Designing a minibinder against a bacterial acyl-CoA thioesterase

A phenylalanine on a loop of the target, a bacterial acyl-CoA thioesterase, lay at the center of the site for this 93-residue helical binder. All structures and binding effects described here were computed, and none was measured.

Target sequence: MKSAEAKWAEIRHQVAFYELDPIQVVWHGNYLNYFEKARTALFNENGVDLYEFYAREGILFPIIKTSTKHIAPLRYHDELICRATIVDARVKLVVDFEIRKIHDGGVCTRGRTEQVAVRAPDMEMLFSVPGEIRRALGFWP

Starting binder: GIEELRRRLEEHRDKLSENQLRQAEALIDQLEAFQRNPSEESYEAFFAAGLVLMEGMFDELNGDEETVEFIEFLASTFARQARKIYQKYKAAQ

That phenylalanine, target F127, was surrounded by F46, F47, L51 and M54 from the binder's third helix and A75, F78 and A79 from its fourth. Farther out, the binder formed salt bridges with target R90, E124 and R134. Each round mutated the parent, meaning the best design so far, and was judged against it.

Round 1. Q30->E added a negative charge to binder helix 2, where the glutamine had no steady contact with the target. On this prediction, the mutation would make binding no different, and the parent stayed. The glutamate found no partner either.

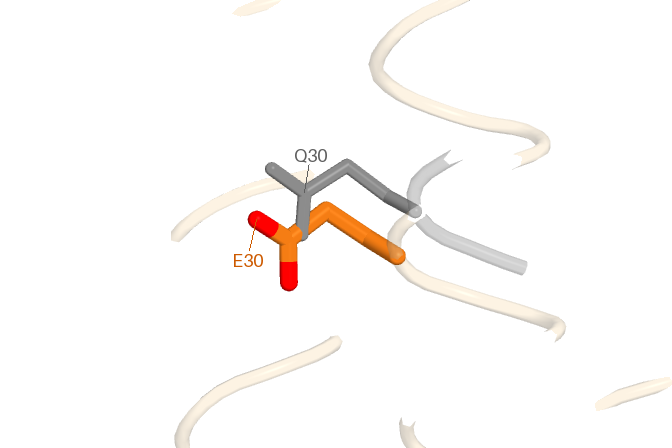
Q30->E, with no target residue close enough to draw; close-ups show the old side chain in gray, the new one in orange and target residues in blue. These views use one predicted model apiece and draw its polar contacts as dashes; the text counts only contacts that most of the models share.

Round 2. F58->D replaced a helix 3 ring that rested against target R90, V91 and S128. In this model, the mutation appeared to leave the binder far worse at binding, and it was dropped. No reliable bound arrangement emerged, so new contacts could not be read. Aspartate might have paired with R90, but it probably could not replace the broad nonpolar surface of the ring.

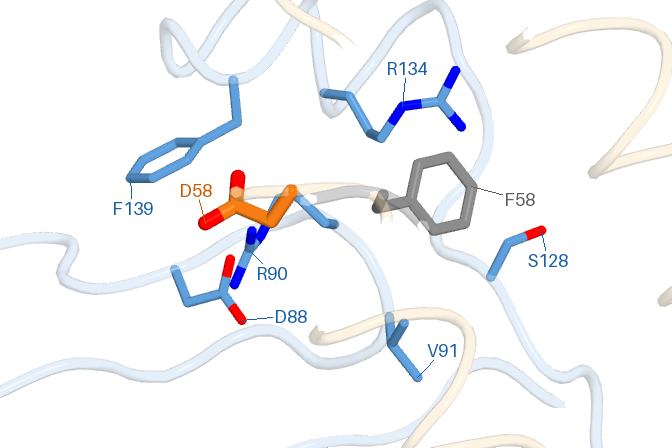
F58->D laid onto the parent's pose, with target D88, R90, V91, S128, R134 and F139.

Round 3. S76->N + R83->W changed two residues of helix 4. S76 had no steady contact, while R83 lay against target E124 and formed a salt bridge with it. The binder was now predicted to bind more readily and became the parent. W83 spread across target D122, M123 and E124, and N76 grazed S128. Binder F47 also reached L126, and R80 settled on E124 near the like-charged R119, while L51 lost V91. The tryptophan's wide face may have outweighed the lost salt bridge, but neither mutation was tested alone.

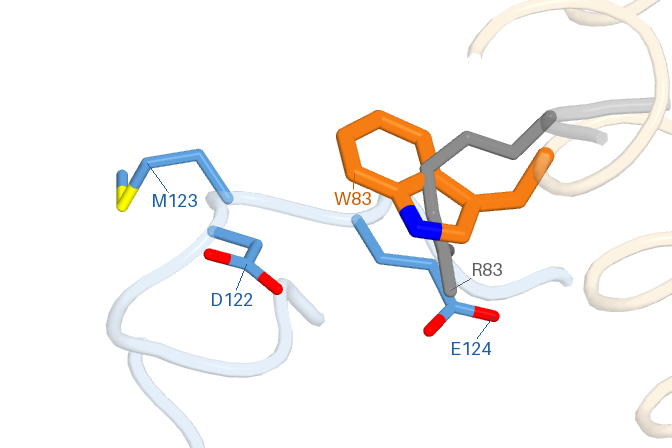
R83->W, with target D122, M123 and E124.

Round 4. W83->K exchanged the ring covering target D122, M123 and E124 for a flexible, positive side chain. This binder was computed to bind more weakly than the parent, so tryptophan stayed. Lysine touched both acidic residues and hydrogen-bonded to the D122 backbone, but lost M123. The F47 contact with target L126 and the R80 contact with E124 also disappeared. Coverage seemed to matter more here than complementary charge.

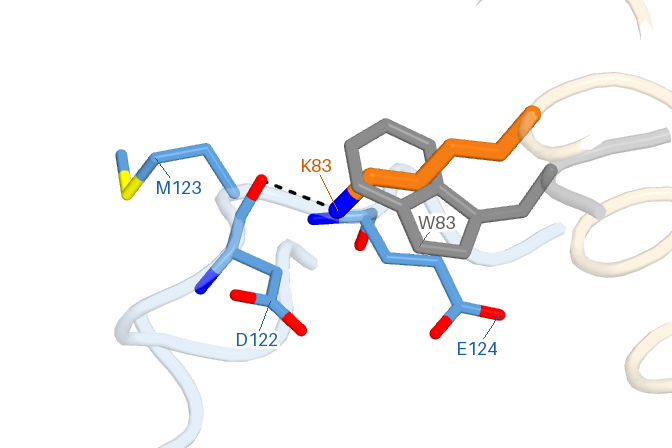
W83->K, with target D122, M123 and E124.

Round 5. L51->F enlarged a helix 3 residue that touched target K92 and F127. As a variant of the parent, it was a stronger predicted binder and was carried forward. The ring kept both contacts and added target V91, V116 and M125, probably filling a largely nonpolar hollow more completely than leucine had. Elsewhere, binder N76 gained a hydrogen bond to S128, and F47 lost L126.

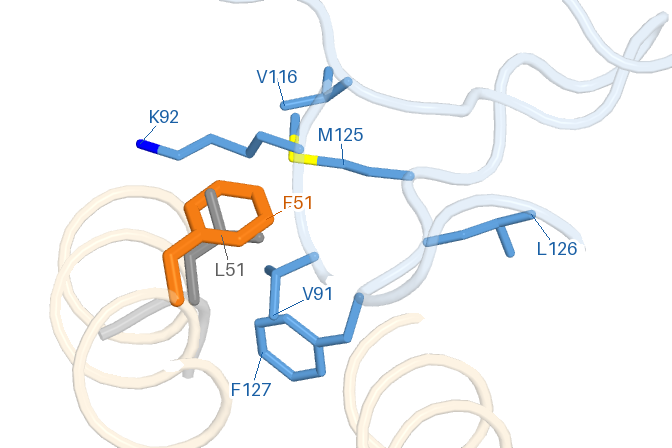
L51->F, with target V91, K92, V116, M125, L126 and F127.

Round 6. F47->Y + N76->V added a hydroxyl to the ring lying on target M125 and F127, and removed the amide bonded to target S128. Modelled binding deteriorated, and both were discarded. Y47 kept its packing and hydrogen-bonded to the M125 backbone, whereas V76 only brushed E124. Losing the S128 bond or crowding a hydroxyl into the interface could have been responsible; the pair did not separate these possibilities.

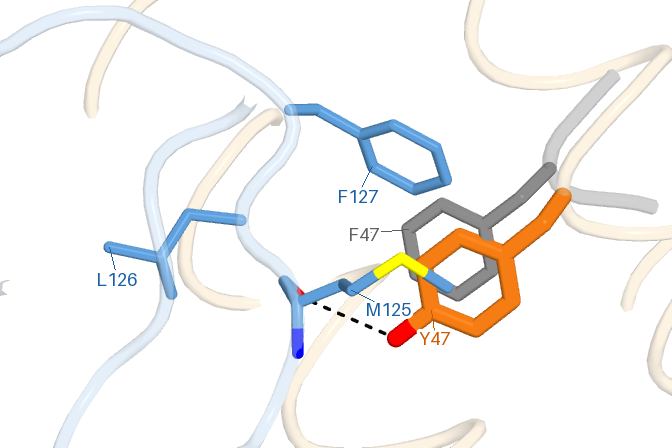
F47->Y, with target M125, L126 and F127.

Round 7. A79->G removed a helix 4 methyl group that sat against target F127. The prediction was for weaker binding, so alanine remained. Glycine made only glancing contact with target E124, M125 and F127, and binder N76 lost its bond to S128. The mutation likely left a gap beside the central ring, and glycine also tends to destabilize helices.

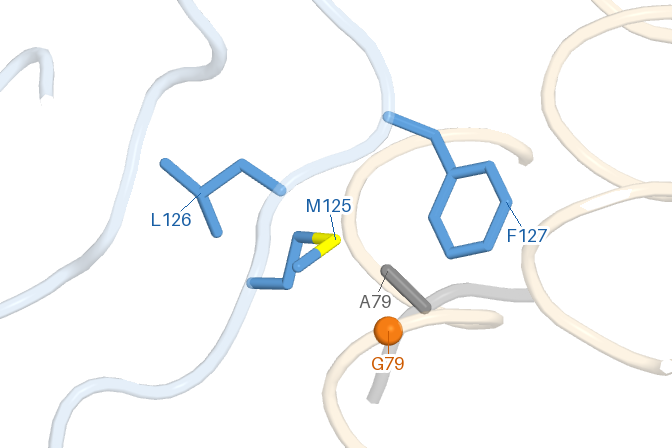
A79->G, with target M125, L126 and F127.

Round 8. E72->T shortened and neutralized a helix 4 residue that formed a salt bridge with target R134. In the model, this left the binder better at binding, and it became the parent. Threonine both hydrogen-bonded to R134 and packed against it, while binder V68 and E69 gained contact with target W140. The shorter side chain may have let this part of the helix fit more closely.

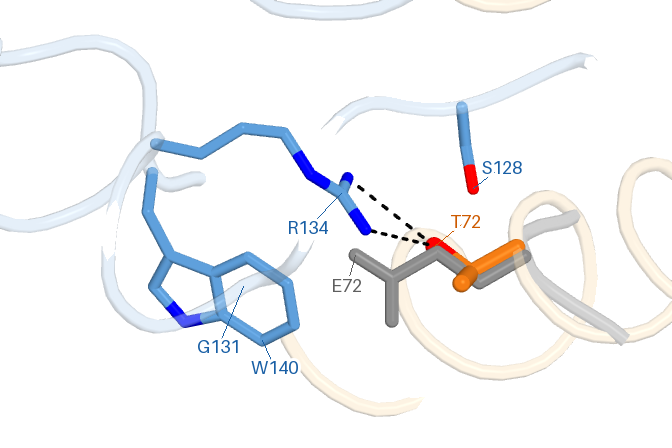
E72->T, with target S128, G131, R134 and W140.

Round 9. R80->K altered a helix 4 residue that lay on target E124 and formed a salt bridge with it, close to the positive target R119. The binder was now expected to bind less readily, and arginine was kept. Lysine scarcely reached E124, and binder A79 lost a contact with L126. With the charge unchanged, arginine's longer reach and flat, hydrogen-bonding tip probably made the difference.

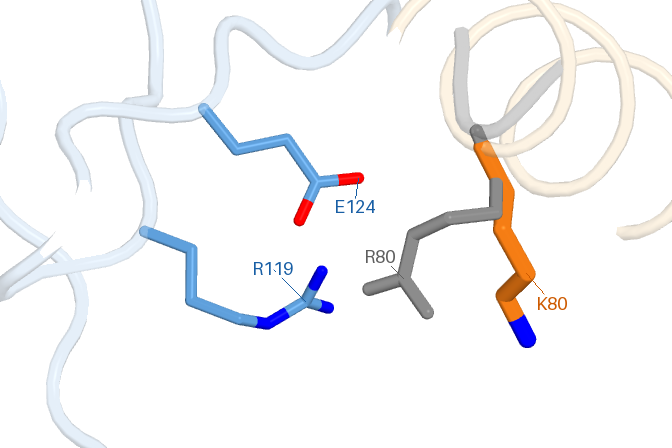
R80->K, with target R119 and E124.

Round 10. Q87->K placed a positive charge farther along helix 4, where glutamine had no lasting target contact. This binder was computed to bind about as strongly as the parent and was not adopted. Lysine only grazed target D122, apparently too loosely for the opposite charges to help.

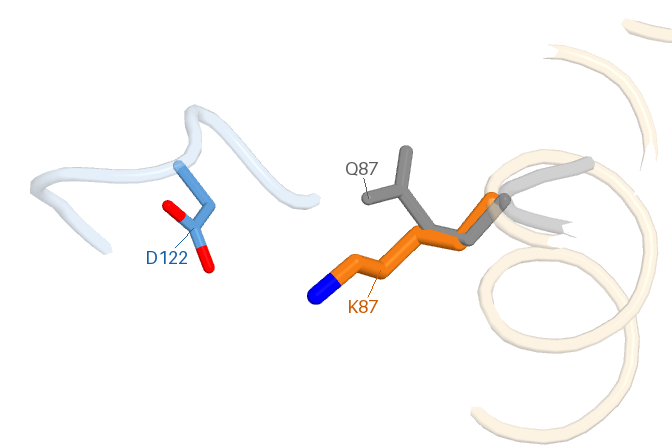
Q87->K, with target D122.

Round 11. L27->Q + A79->G combined a mutation in helix 2, where leucine had no steady target contact, with removal of the methyl group touching target L126 and F127. The variant was a weaker predicted binder, and the parent stood. Q27 skimmed F127, and G79 again made only faint contacts. Since glycine alone had been unfavorable in round 7, it was the likelier cause.

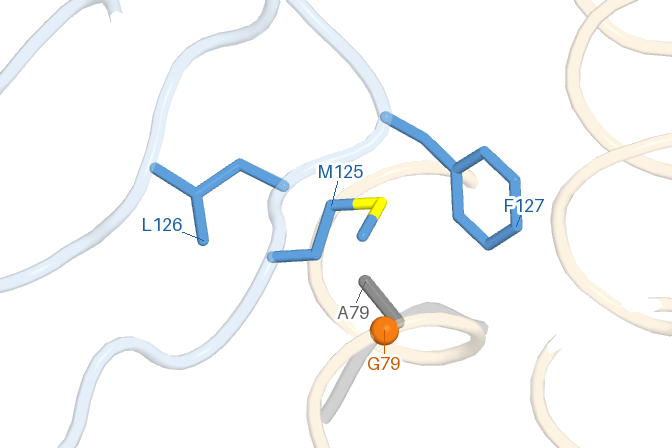
A79->G, with target M125, L126 and F127.

Round 12. Q35->S shortened a helix 2 residue that did not engage the target. Predicted binding remained comparable, and the parent was retained. Serine made no steady contact either, consistent with a position outside the interface.

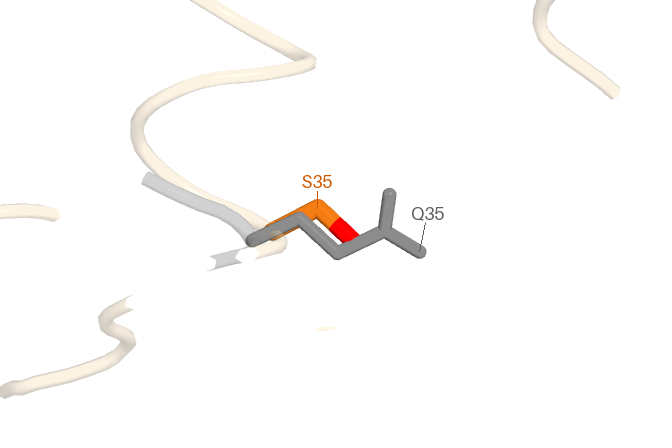
Q35->S, with no target residue close enough to draw.

Round 13. M57->A trimmed a helix 3 residue with no steady target contact. On this prediction, binding would be far weaker, so methionine stayed. Alanine did not engage the target either, but contacts shifted elsewhere. Binder V68 and E69 lost W140, and T72 lost its hydrogen bond to R134, while F58, E65 and N76 picked up new contacts. Methionine may have supported the binder's own fold, holding the binding helices in position.

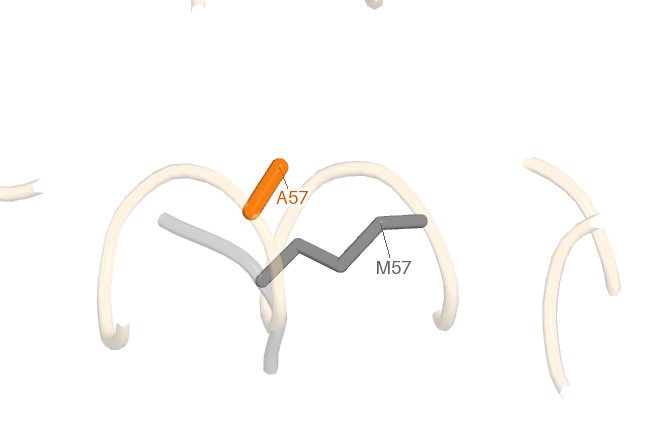
M57->A, with no target residue close enough to draw.

Round 14. L74->F enlarged a helix 4 residue that had no regular contact with the target. The binder appeared worse at binding in the model, and the mutation was set aside. The ring made no steady contact, and binder E65 gained a hydrogen bond to target W140. These contacts did not explain the result, though the ring may have strained the binder's internal packing.

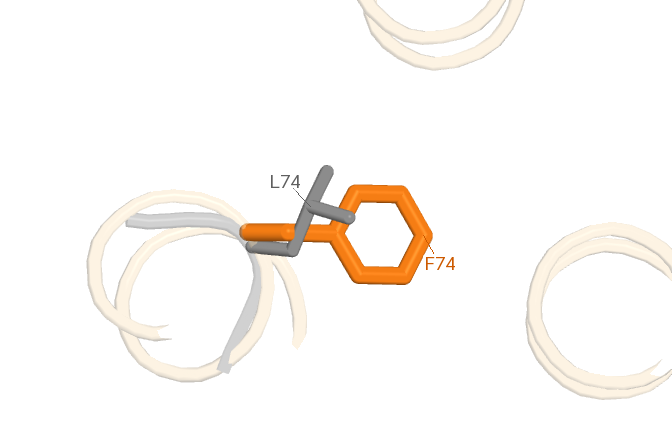
L74->F, with no target residue close enough to draw.

Round 15. F47->Y + F51->Y added hydroxyls to two helix 3 rings. Both touched target M125 and F127, and F51 also reached V91, K92 and V116. The binder was now predicted to bind far less readily, and both phenylalanines stayed. The tyrosines kept those contacts and hydrogen-bonded to the target backbone, Y47 at M125 and Y51 at L126, while binder A79 lost L126. The new bonds may not have repaid the cost of removing water from the hydroxyls. Neither mutation was tested alone, although Y47 had also appeared in the unfavorable pair of round 6.

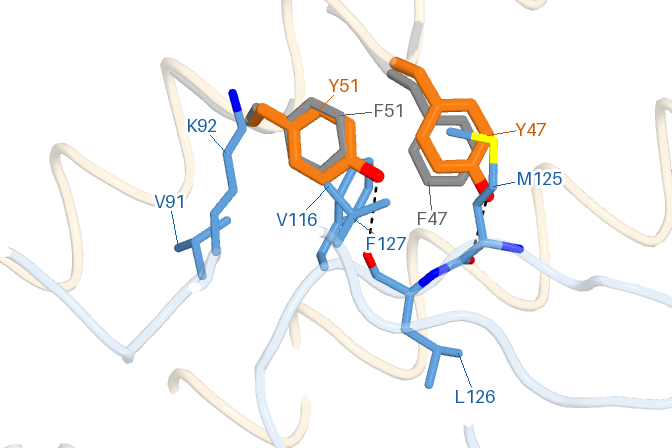
F47->Y + F51->Y, with target V91, K92, V116, M125, L126 and F127.

Round 16. L27->Q, by itself, made a helix 2 residue with no steady target contact polar. This binder was computed to bind about as well as the parent, which was kept. Glutamine just brushed target F127, and binder R80 lost its packing against E124. This supported glycine as the cause of the decline in round 11.

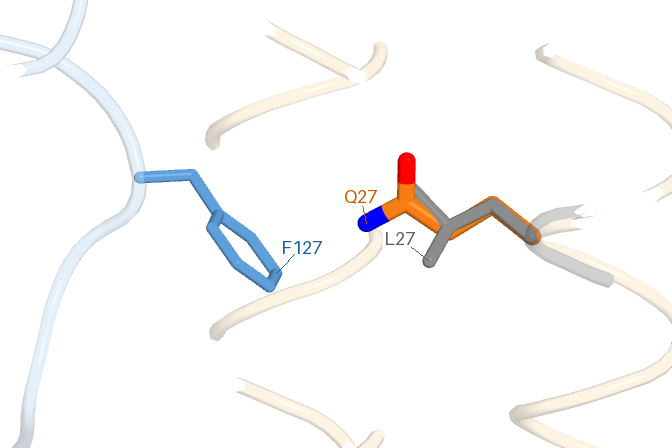
L27->Q, with target F127.

The best design came from round 8 and carried L51->F + E72->T + S76->N + R83->W. It had a confidently modelled interface and was predicted to bind far better than the starting binder.

Final binder: GIEELRRRLEEHRDKLSENQLRQAEALIDQLEAFQRNPSEESYEAFFAAGFVLMEGMFDELNGDEETVEFITFLANTFARQAWKIYQKYKAAQ

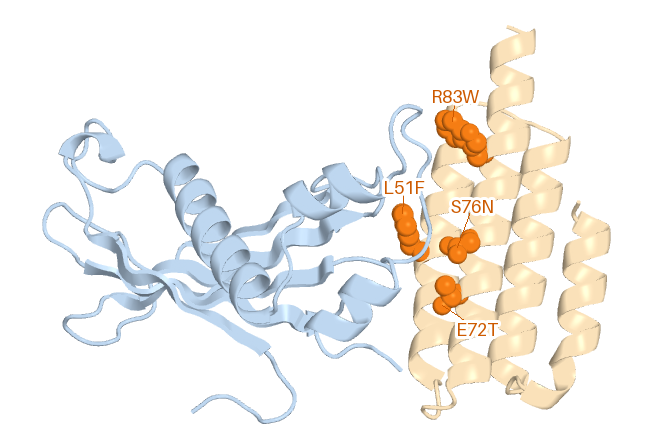
The final complex, with the target in pale blue, the binder in pale orange and side chains that differ from the start as orange spheres.

For this target, the predictions favored a close nonpolar enclosure of F127, supplied by binder F46, F47, F51, M54, A75, F78 and A79. Position 51 preferred phenylalanine to leucine, and position 79 alanine to glycine. Broad rings also suited the flanks, with binder F58 on target R90 and V91, and W83 across target D122 to E124. Among polar contacts, the predictions favored threonine at 72 against target R134 and arginine at 80 against E124. Binder N76 bonded to target S128 and D59 paired with R90, though their separate contributions were not tested.

The predictions argued against replacing the rings at 58 and 83 with the charged residues tried, and against tyrosines at 47 and 51 together, despite their extra hydrogen bonds. They also favored leaving binder M57 and L74 alone, even though neither steadily touched the target, while the mutations at 27, 30, 35 and 87 made little difference.